The surface this nanobody covered on its target, a HIT family protein from the Bacteroidota/Chlorobiota group, was made of a helix and nearby strands and loops, with leucines and isoleucines lying among polar and charged side chains.

Target sequence: MKKEDCIFCNIESGAIILNNEMGFVIKDKYPQSKGHLLIIPNDHYENYFDLPEDIRNSLWDLADKAKLLCDSELSPPGYNININNGRSAGQIVMHAHIHLIPRYAK

Starting nanobody: QLQLVESGGGLVQAGGSMRLSCAASGSIRTLSMGWHRQAPGKQRELVAAIFQDNTRYDDSVKGRFTISRDNTKNTVYLQMNSLKVEDTAVYYCARERLLLNLADYWGQGTQVTVSS

The two are predicted to dock like this:
Amino acid sequence: MKKEDCIFCNIESGAIILNNEMGFVIKDKYPQSKGHLLIIPNDHYENYFDLPEDIRNSLWDLADKAKLLCDSELSPPGYNININNGRSAGQIVMHAHIHLIPRYAK
Amino acid sequence: QLQLVESGGGLVQAGGSMRLSCAASGSIRTLSMGWHRQAPGKQRELVAAIFQDNTRYDDSVKGRFTISRDNTKNTVYLQMNSLKVEDTAVYYCARERLLLNLADYWGQGTQVTVSS
């Protein structure tokens, strides 16, 4: 299910780095670090906890591939994985997404 | 440094098929690889890219071209079907840096000419 005014429902195909049957990966527009990626379901769900199990599993498969791409191109020594659920948790785009955030020496 | 050598180009009639190969001097297993093309008087453009089992295609070739790889032979392929005169170009293999929107380790190129 797509929502007309949702930016993640209406992503240009040229922005998609990786995808599978149920989701896609794009660069974060305002990255916290070099290589910050978003893993996003094709269908519109506002909250990670609303995702059907098969969609959830598919996103984690895609996150694994996104991590390998970051390894290949950027070799970060570490990663954060964040999911913001609700505006009080800092969610800005109300379409569920997983942040993969490479982290470099501190 | 990784070296890439393209082969398989030549003359083909419109509607025909052709398979390009890109042999790498080392392992490509963990790399993103791609095919680009440059038609006369045009800028070089990305045609297809592959990372593991994930593939991406330019809209002009989607459904007609297939990128694939054989990691045991360190080789990337471009199967081109339903060729059009517009597909005439020099085709280049490259290592893609998808997160940086650039490519490096370019091959020498192979000419594909599609006649009507």

All structures here were predicted, and every shift in binding was computed from them rather than measured. Residues are numbered sequentially along each chain, without an antibody numbering scheme.

At the start, the binder's CDR2 loop laid Phe51 against target Leu18, Leu68 and Leu69, while its Asp53 formed a salt bridge with target Lys65. CDR3 set Leu99 against target Leu37 and the helix, and CDR1 reached target Ser72.

The first candidate put lysine in place of Ser32 in CDR1 and glutamine in place of Asn101 in CDR3, and it ranked far lower than the start. Ser32 had only grazed target Leu69 and Glu73, and Asn101 target Lys27. The variant could not be placed reliably on the target, so the cause stayed unclear.

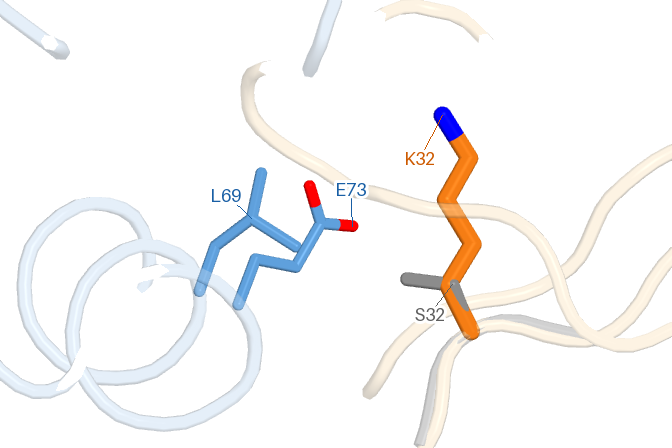
Lysine (orange) in place of binder Ser32 (gray), overlaid on the earlier pose, with target Leu69 and Glu73 (blue). Each close-up shows one of several predicted models, with close polar atoms joined by dashes; only those that persist from model to model count as bonds in the text.

With aspartate in place of Phe51 and serine in place of Asn101, computed binding went down. The phenyl ring had rested on three target leucines, whereas aspartate merely brushed Leu69; position 101 kept its faint contact with target Lys27. A short, charged side chain was probably a poor match for this greasy patch.

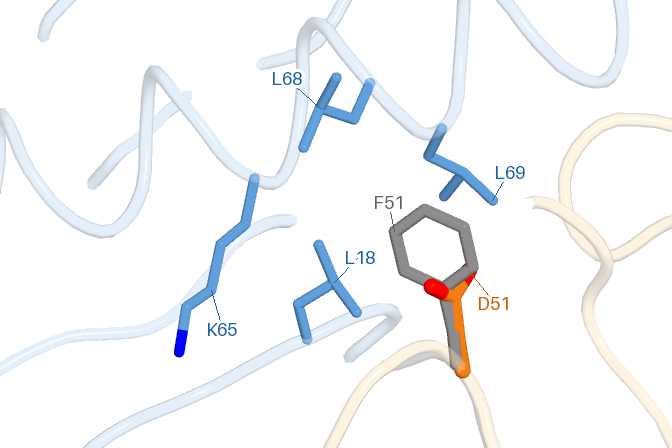
Aspartate in place of binder Phe51, with target Leu18, Lys65, Leu68 and Leu69.

Next came tyrosine in place of Phe51, lysine in place of Leu98 and aspartate in place of Leu99, and predicted affinity was far lower. Both leucines had made backbone hydrogen bonds to target Glu73, and Leu99 had nestled among target Leu37, Leu69, Cys70 and Leu74. No trustworthy pose emerged, although burying a charge there was a plausible cost.

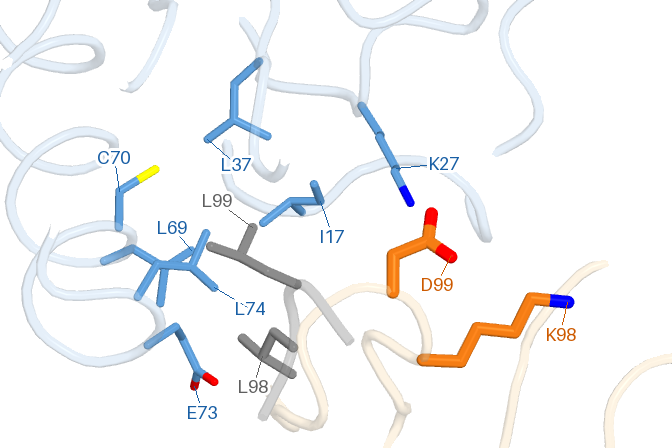
Aspartate in place of binder Leu99 and lysine in place of Leu98, with target Leu37, Leu69, Glu73 and Leu74.

Tryptophan in place of Leu98 and phenylalanine in place of Leu100 ranked higher than the start. Trp98 kept the backbone bond to target Glu73, settled against Leu18 and Leu69, and hydrogen-bonded to the backbone of Ile17. Phe100 pressed on target Lys34 and Leu74, which leucine had scarcely reached. The larger rings seemed to fill unused room, though neither was tested alone. Both were carried forward in the new running best.

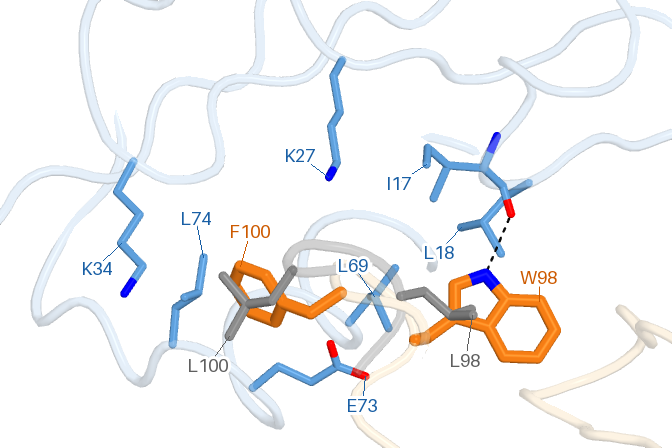
Tryptophan in place of binder Leu98 and phenylalanine in place of Leu100, with target Ile17, Leu18, Lys34, Leu69 and Leu74.

A candidate with leucine in place of Phe51, valine in place of Asn54 and histidine in place of Glu96 ranked far below the running best. Asn54 had touched target Leu18 and hydrogen-bonded to the backbone of Asn19, a bond that valine's side chain cannot make. Losing it along with the Phe51 ring may have mattered, but there was no dependable pose to check.

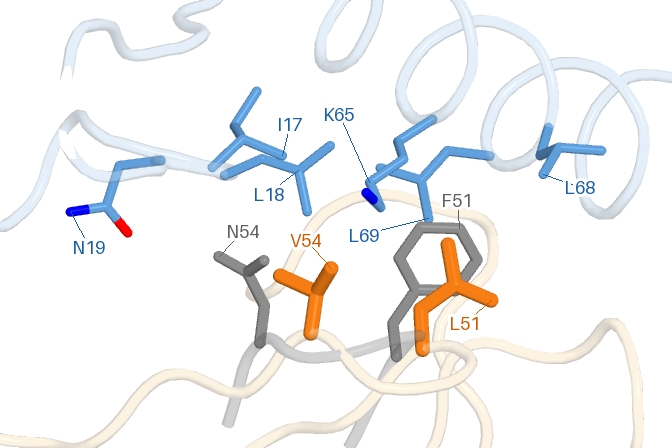
Leucine in place of binder Phe51 and valine in place of Asn54, with target Leu18, Asn19, Leu68 and Leu69.

Alanine in place of Ser32 and leucine in place of Arg97 left computed binding about level. Both old residues had hydrogen-bonded to target Glu73; those bonds disappeared, though Leu97 still leaned on it. They may have been worth little, as is common when water can substitute. Neither change was kept at this point.

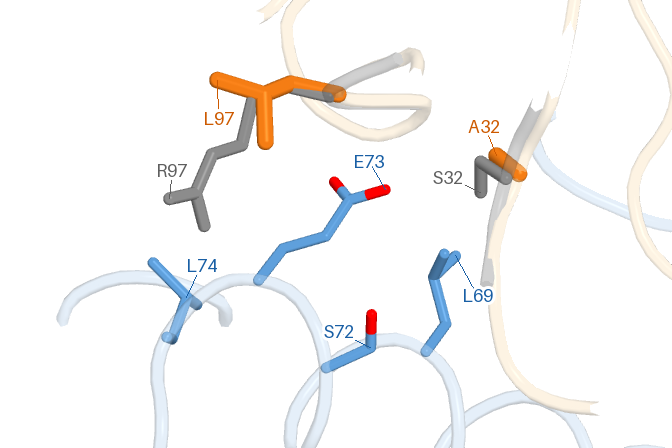
Leucine in place of binder Arg97 and alanine in place of Ser32, with target Leu69, Ser72, Glu73 and Leu74.

With phenylalanine in place of Leu99 and glutamine in place of Phe100, predicted affinity was much the same. Phe99 held the same hydrophobic site and added target Ile17 but lost the backbone bond to Lys27, while Gln100 found no lasting partner. Gains and losses may have cancelled, and the running best stood.

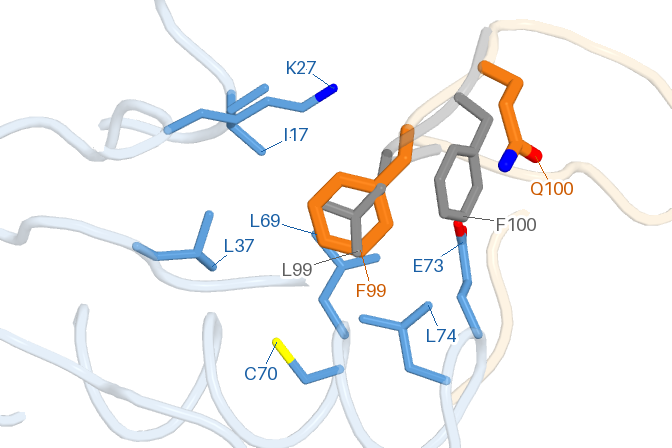
Phenylalanine in place of binder Leu99 and glutamine in place of Phe100, with target Ile17, Leu37, Leu69 and Leu74.

Threonine in place of Glu96 and histidine in place of Phe100 sent computed binding sharply down. His100 gave up the packing on target Lys34 and Leu74, while position 96 still only skimmed target Glu73. Since the previous candidate had tolerated losing Phe100, a wider shift of CDR3 may have contributed: binder Leu99 also came off target Leu37.

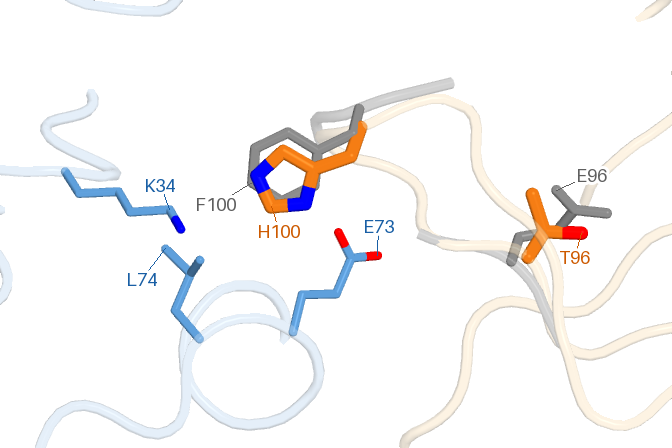
Histidine in place of binder Phe100 and threonine in place of Glu96, with target Lys34, Glu73 and Leu74.

Leucine in place of Gln52 together with phenylalanine in place of Trp98 ranked about even with the running best and was not adopted. Phe98 lost target Leu18 and, lacking the indole NH, the bond to Ile17. Leu52 gained contact with target Lys65, which perhaps made up the difference.

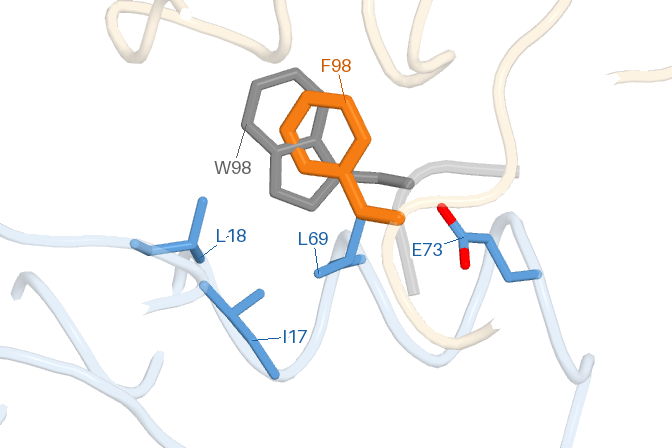
Phenylalanine in place of binder Trp98, with target Ile17, Leu18, Leu69 and Glu73.

For tyrosine in place of Thr30, leucine in place of Arg97 and lysine in place of Leu102, predicted affinity was higher. Thr30 had hardly touched target Ser72, whereas Tyr30 lay against Leu68 on the helix. Leu97 stayed on target Glu73 without arginine's hydrogen bond, and position 102 had no stable contact before or after. The tyrosine was the likeliest contributor, though it was not isolated. All three changes entered the running best.

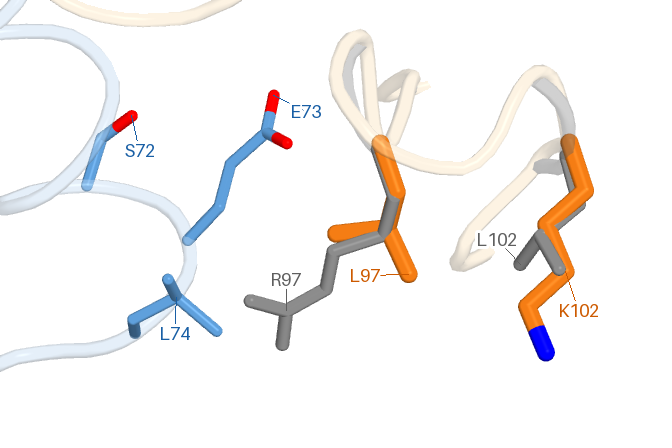
Leucine in place of binder Arg97 and lysine in place of Leu102, with target Ser72, Glu73 and Leu74.

Alanine in place of Ser32 was then paired with leucine in place of Gln52, and computed binding went up. Gln52 had just brushed target Leu68; Leu52 rested on Lys65, presumably along its hydrocarbon stem. Ala32 dropped the bond to target Glu73, while binder Tyr30 and Arg95 each gained one to target Ser72. Both changes were kept. Each had earlier appeared in a level candidate, suggesting that their value depended on the accompanying residues.

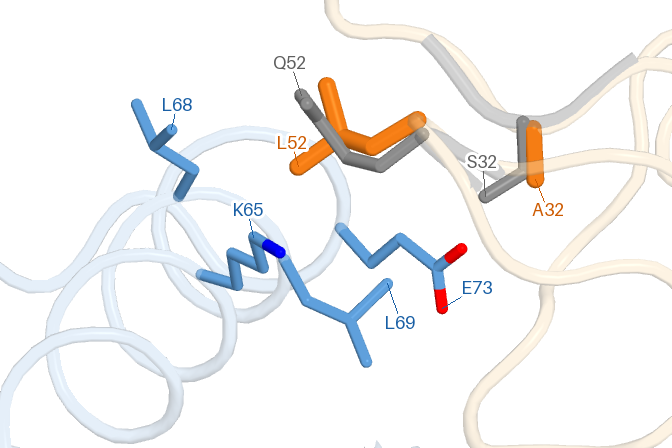
Leucine in place of binder Gln52 and alanine in place of Ser32, with target Lys65, Leu68, Leu69 and Glu73.

Threonine in place of Asn54 and leucine in place of Arg56, both in CDR2, ranked far lower. Thr54 still met target Leu18 but lost the bond to the Asn19 backbone, and Leu56 lost arginine's light touch on target Ile16 and Ile17. Threonine's hydroxyl may have fallen short of where the amide reached.

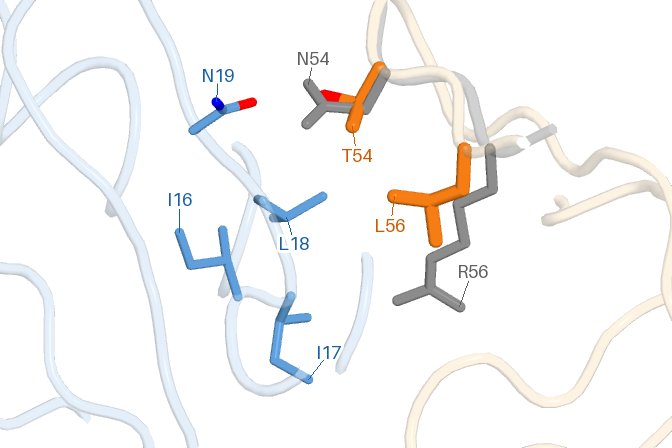
Threonine in place of binder Asn54 and leucine in place of Arg56, with target Ile16, Ile17, Leu18 and Asn19.

With leucine in place of Asn54 and histidine in place of Arg95, predicted affinity was lower. Leu54 likewise kept target Leu18 without bonding to Asn19, and in CDR3 His95 lost both of arginine's hydrogen bonds to target Ser72. Packing apparently could not replace these polar links.

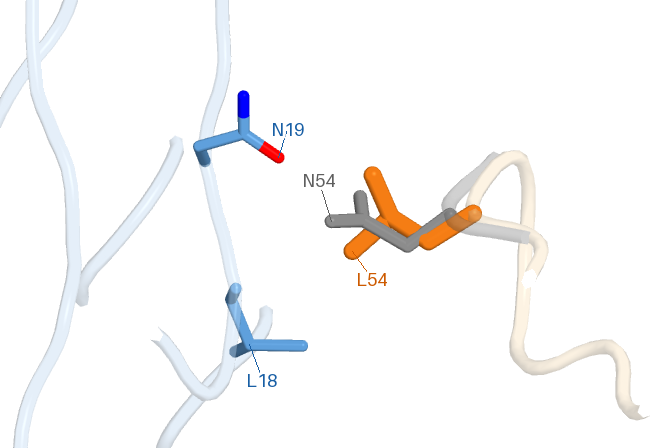
Leucine in place of binder Asn54, with target Leu18 and Asn19.

Another candidate carried isoleucine in place of Leu31, tyrosine in place of Phe51 and isoleucine in place of Leu99, and computed binding fell steeply. Position 31 remained marginal. Tyr51 gained hydrogen bonds to the backbone of target Lys65 and Leu69 but left Leu68. Ile99 kept its backbone bonds yet traded target Leu37 and Leu74 for Cys70 and Glu73. Hydrophobic fit seemed to count for more than the added bonds.

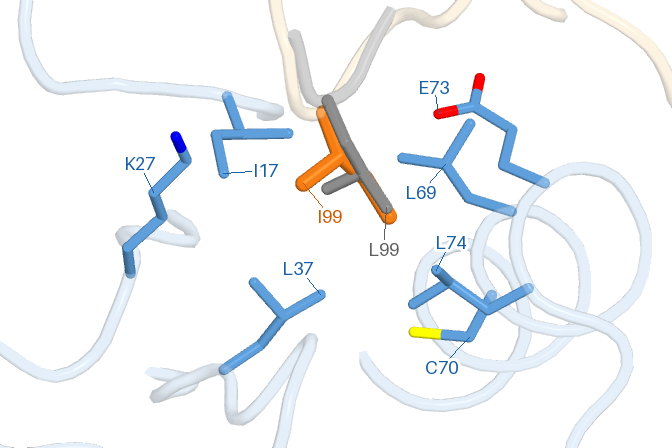
Isoleucine in place of binder Leu99, with target Leu37, Leu69, Cys70, Glu73 and Leu74.

Phenylalanine in place of Arg56 and histidine in place of Glu96 ranked lower. Phe56 lost only faint contacts with target Ile16 and Ile17, and His96 grazed target Glu73 as glutamate had. The contacts did little to explain the drop.

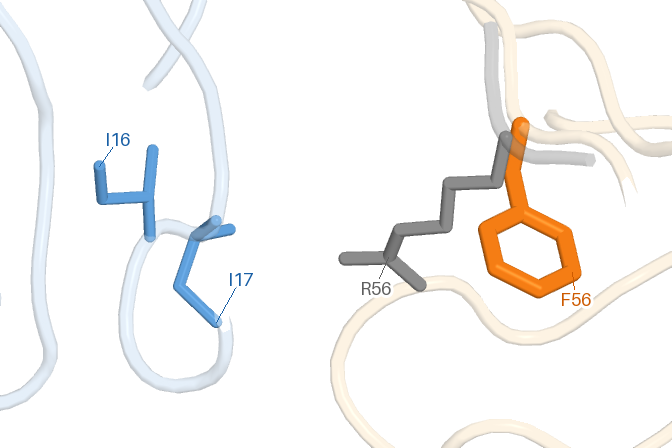
Phenylalanine in place of binder Arg56, with target Ile16 and Ile17.

Tyrosine in place of Asp53 and serine in place of Arg95 gave a far lower predicted affinity. Neither new residue engaged the target steadily, so the salt bridge to Lys65 and arginine's bonds to Ser72 vanished together. Binder Phe51 also slipped off target Leu68, suggesting that these links had helped seat the nanobody on the helix.

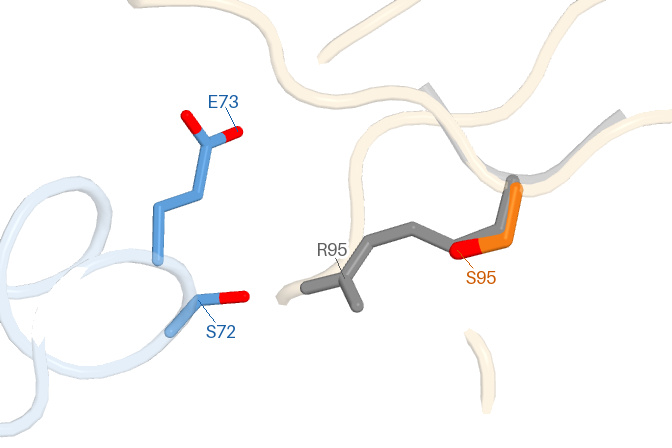
Serine in place of binder Arg95, with target Ser72 and Glu73.

The best design overall was the candidate that added Ala32 and Leu52 to the earlier Tyr30, Leu97, Trp98, Phe100 and Lys102. It ranked far higher than the start, and its interface was predicted with confidence.

Final nanobody: QLQLVESGGGLVQAGGSMRLSCAASGSIRYLAMGWHRQAPGKQRELVAAIFLDNTRYDDSVKGRFTISRDNTKNTVYLQMNSLKVEDTAVYYCARELWLFNKADYWGQGTQVTVSS

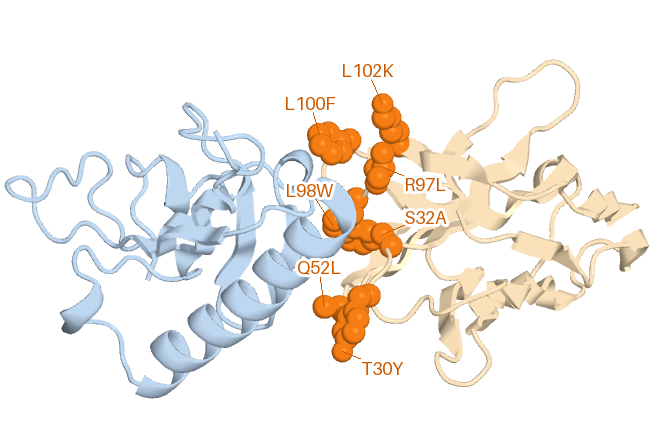
The whole final complex, with the target pale blue, the binder pale orange and side chains that differ from the start as orange spheres.

Against this target, the predictions favored large hydrophobic side chains over the leucine-rich surface: binder Phe51 and Trp98 on target Leu18 and Leu69, Tyr30 on target Leu68, Leu99 on target Leu37 and Leu74, and Phe100 on target Lys34 and Leu74. Phenylalanine appeared tolerable at 98 or 99, and leucine at 52 was favored together with alanine at 32. Around this core, they favored keeping three polar links: binder Asp53 to target Lys65, Asn54 to the target's Asn19 backbone, and Arg95 to target Ser72.

The predictions disfavored candidates with aspartate at binder position 51 or 99, other replacements for Phe51, isoleucine at 99, lysine at 32, or side chains that broke those polar links. Candidates that replaced binder Arg56 or Glu96 also ranked lower, despite the slight contacts there. Because every candidate combined changes, these preferences for single positions remain inferences.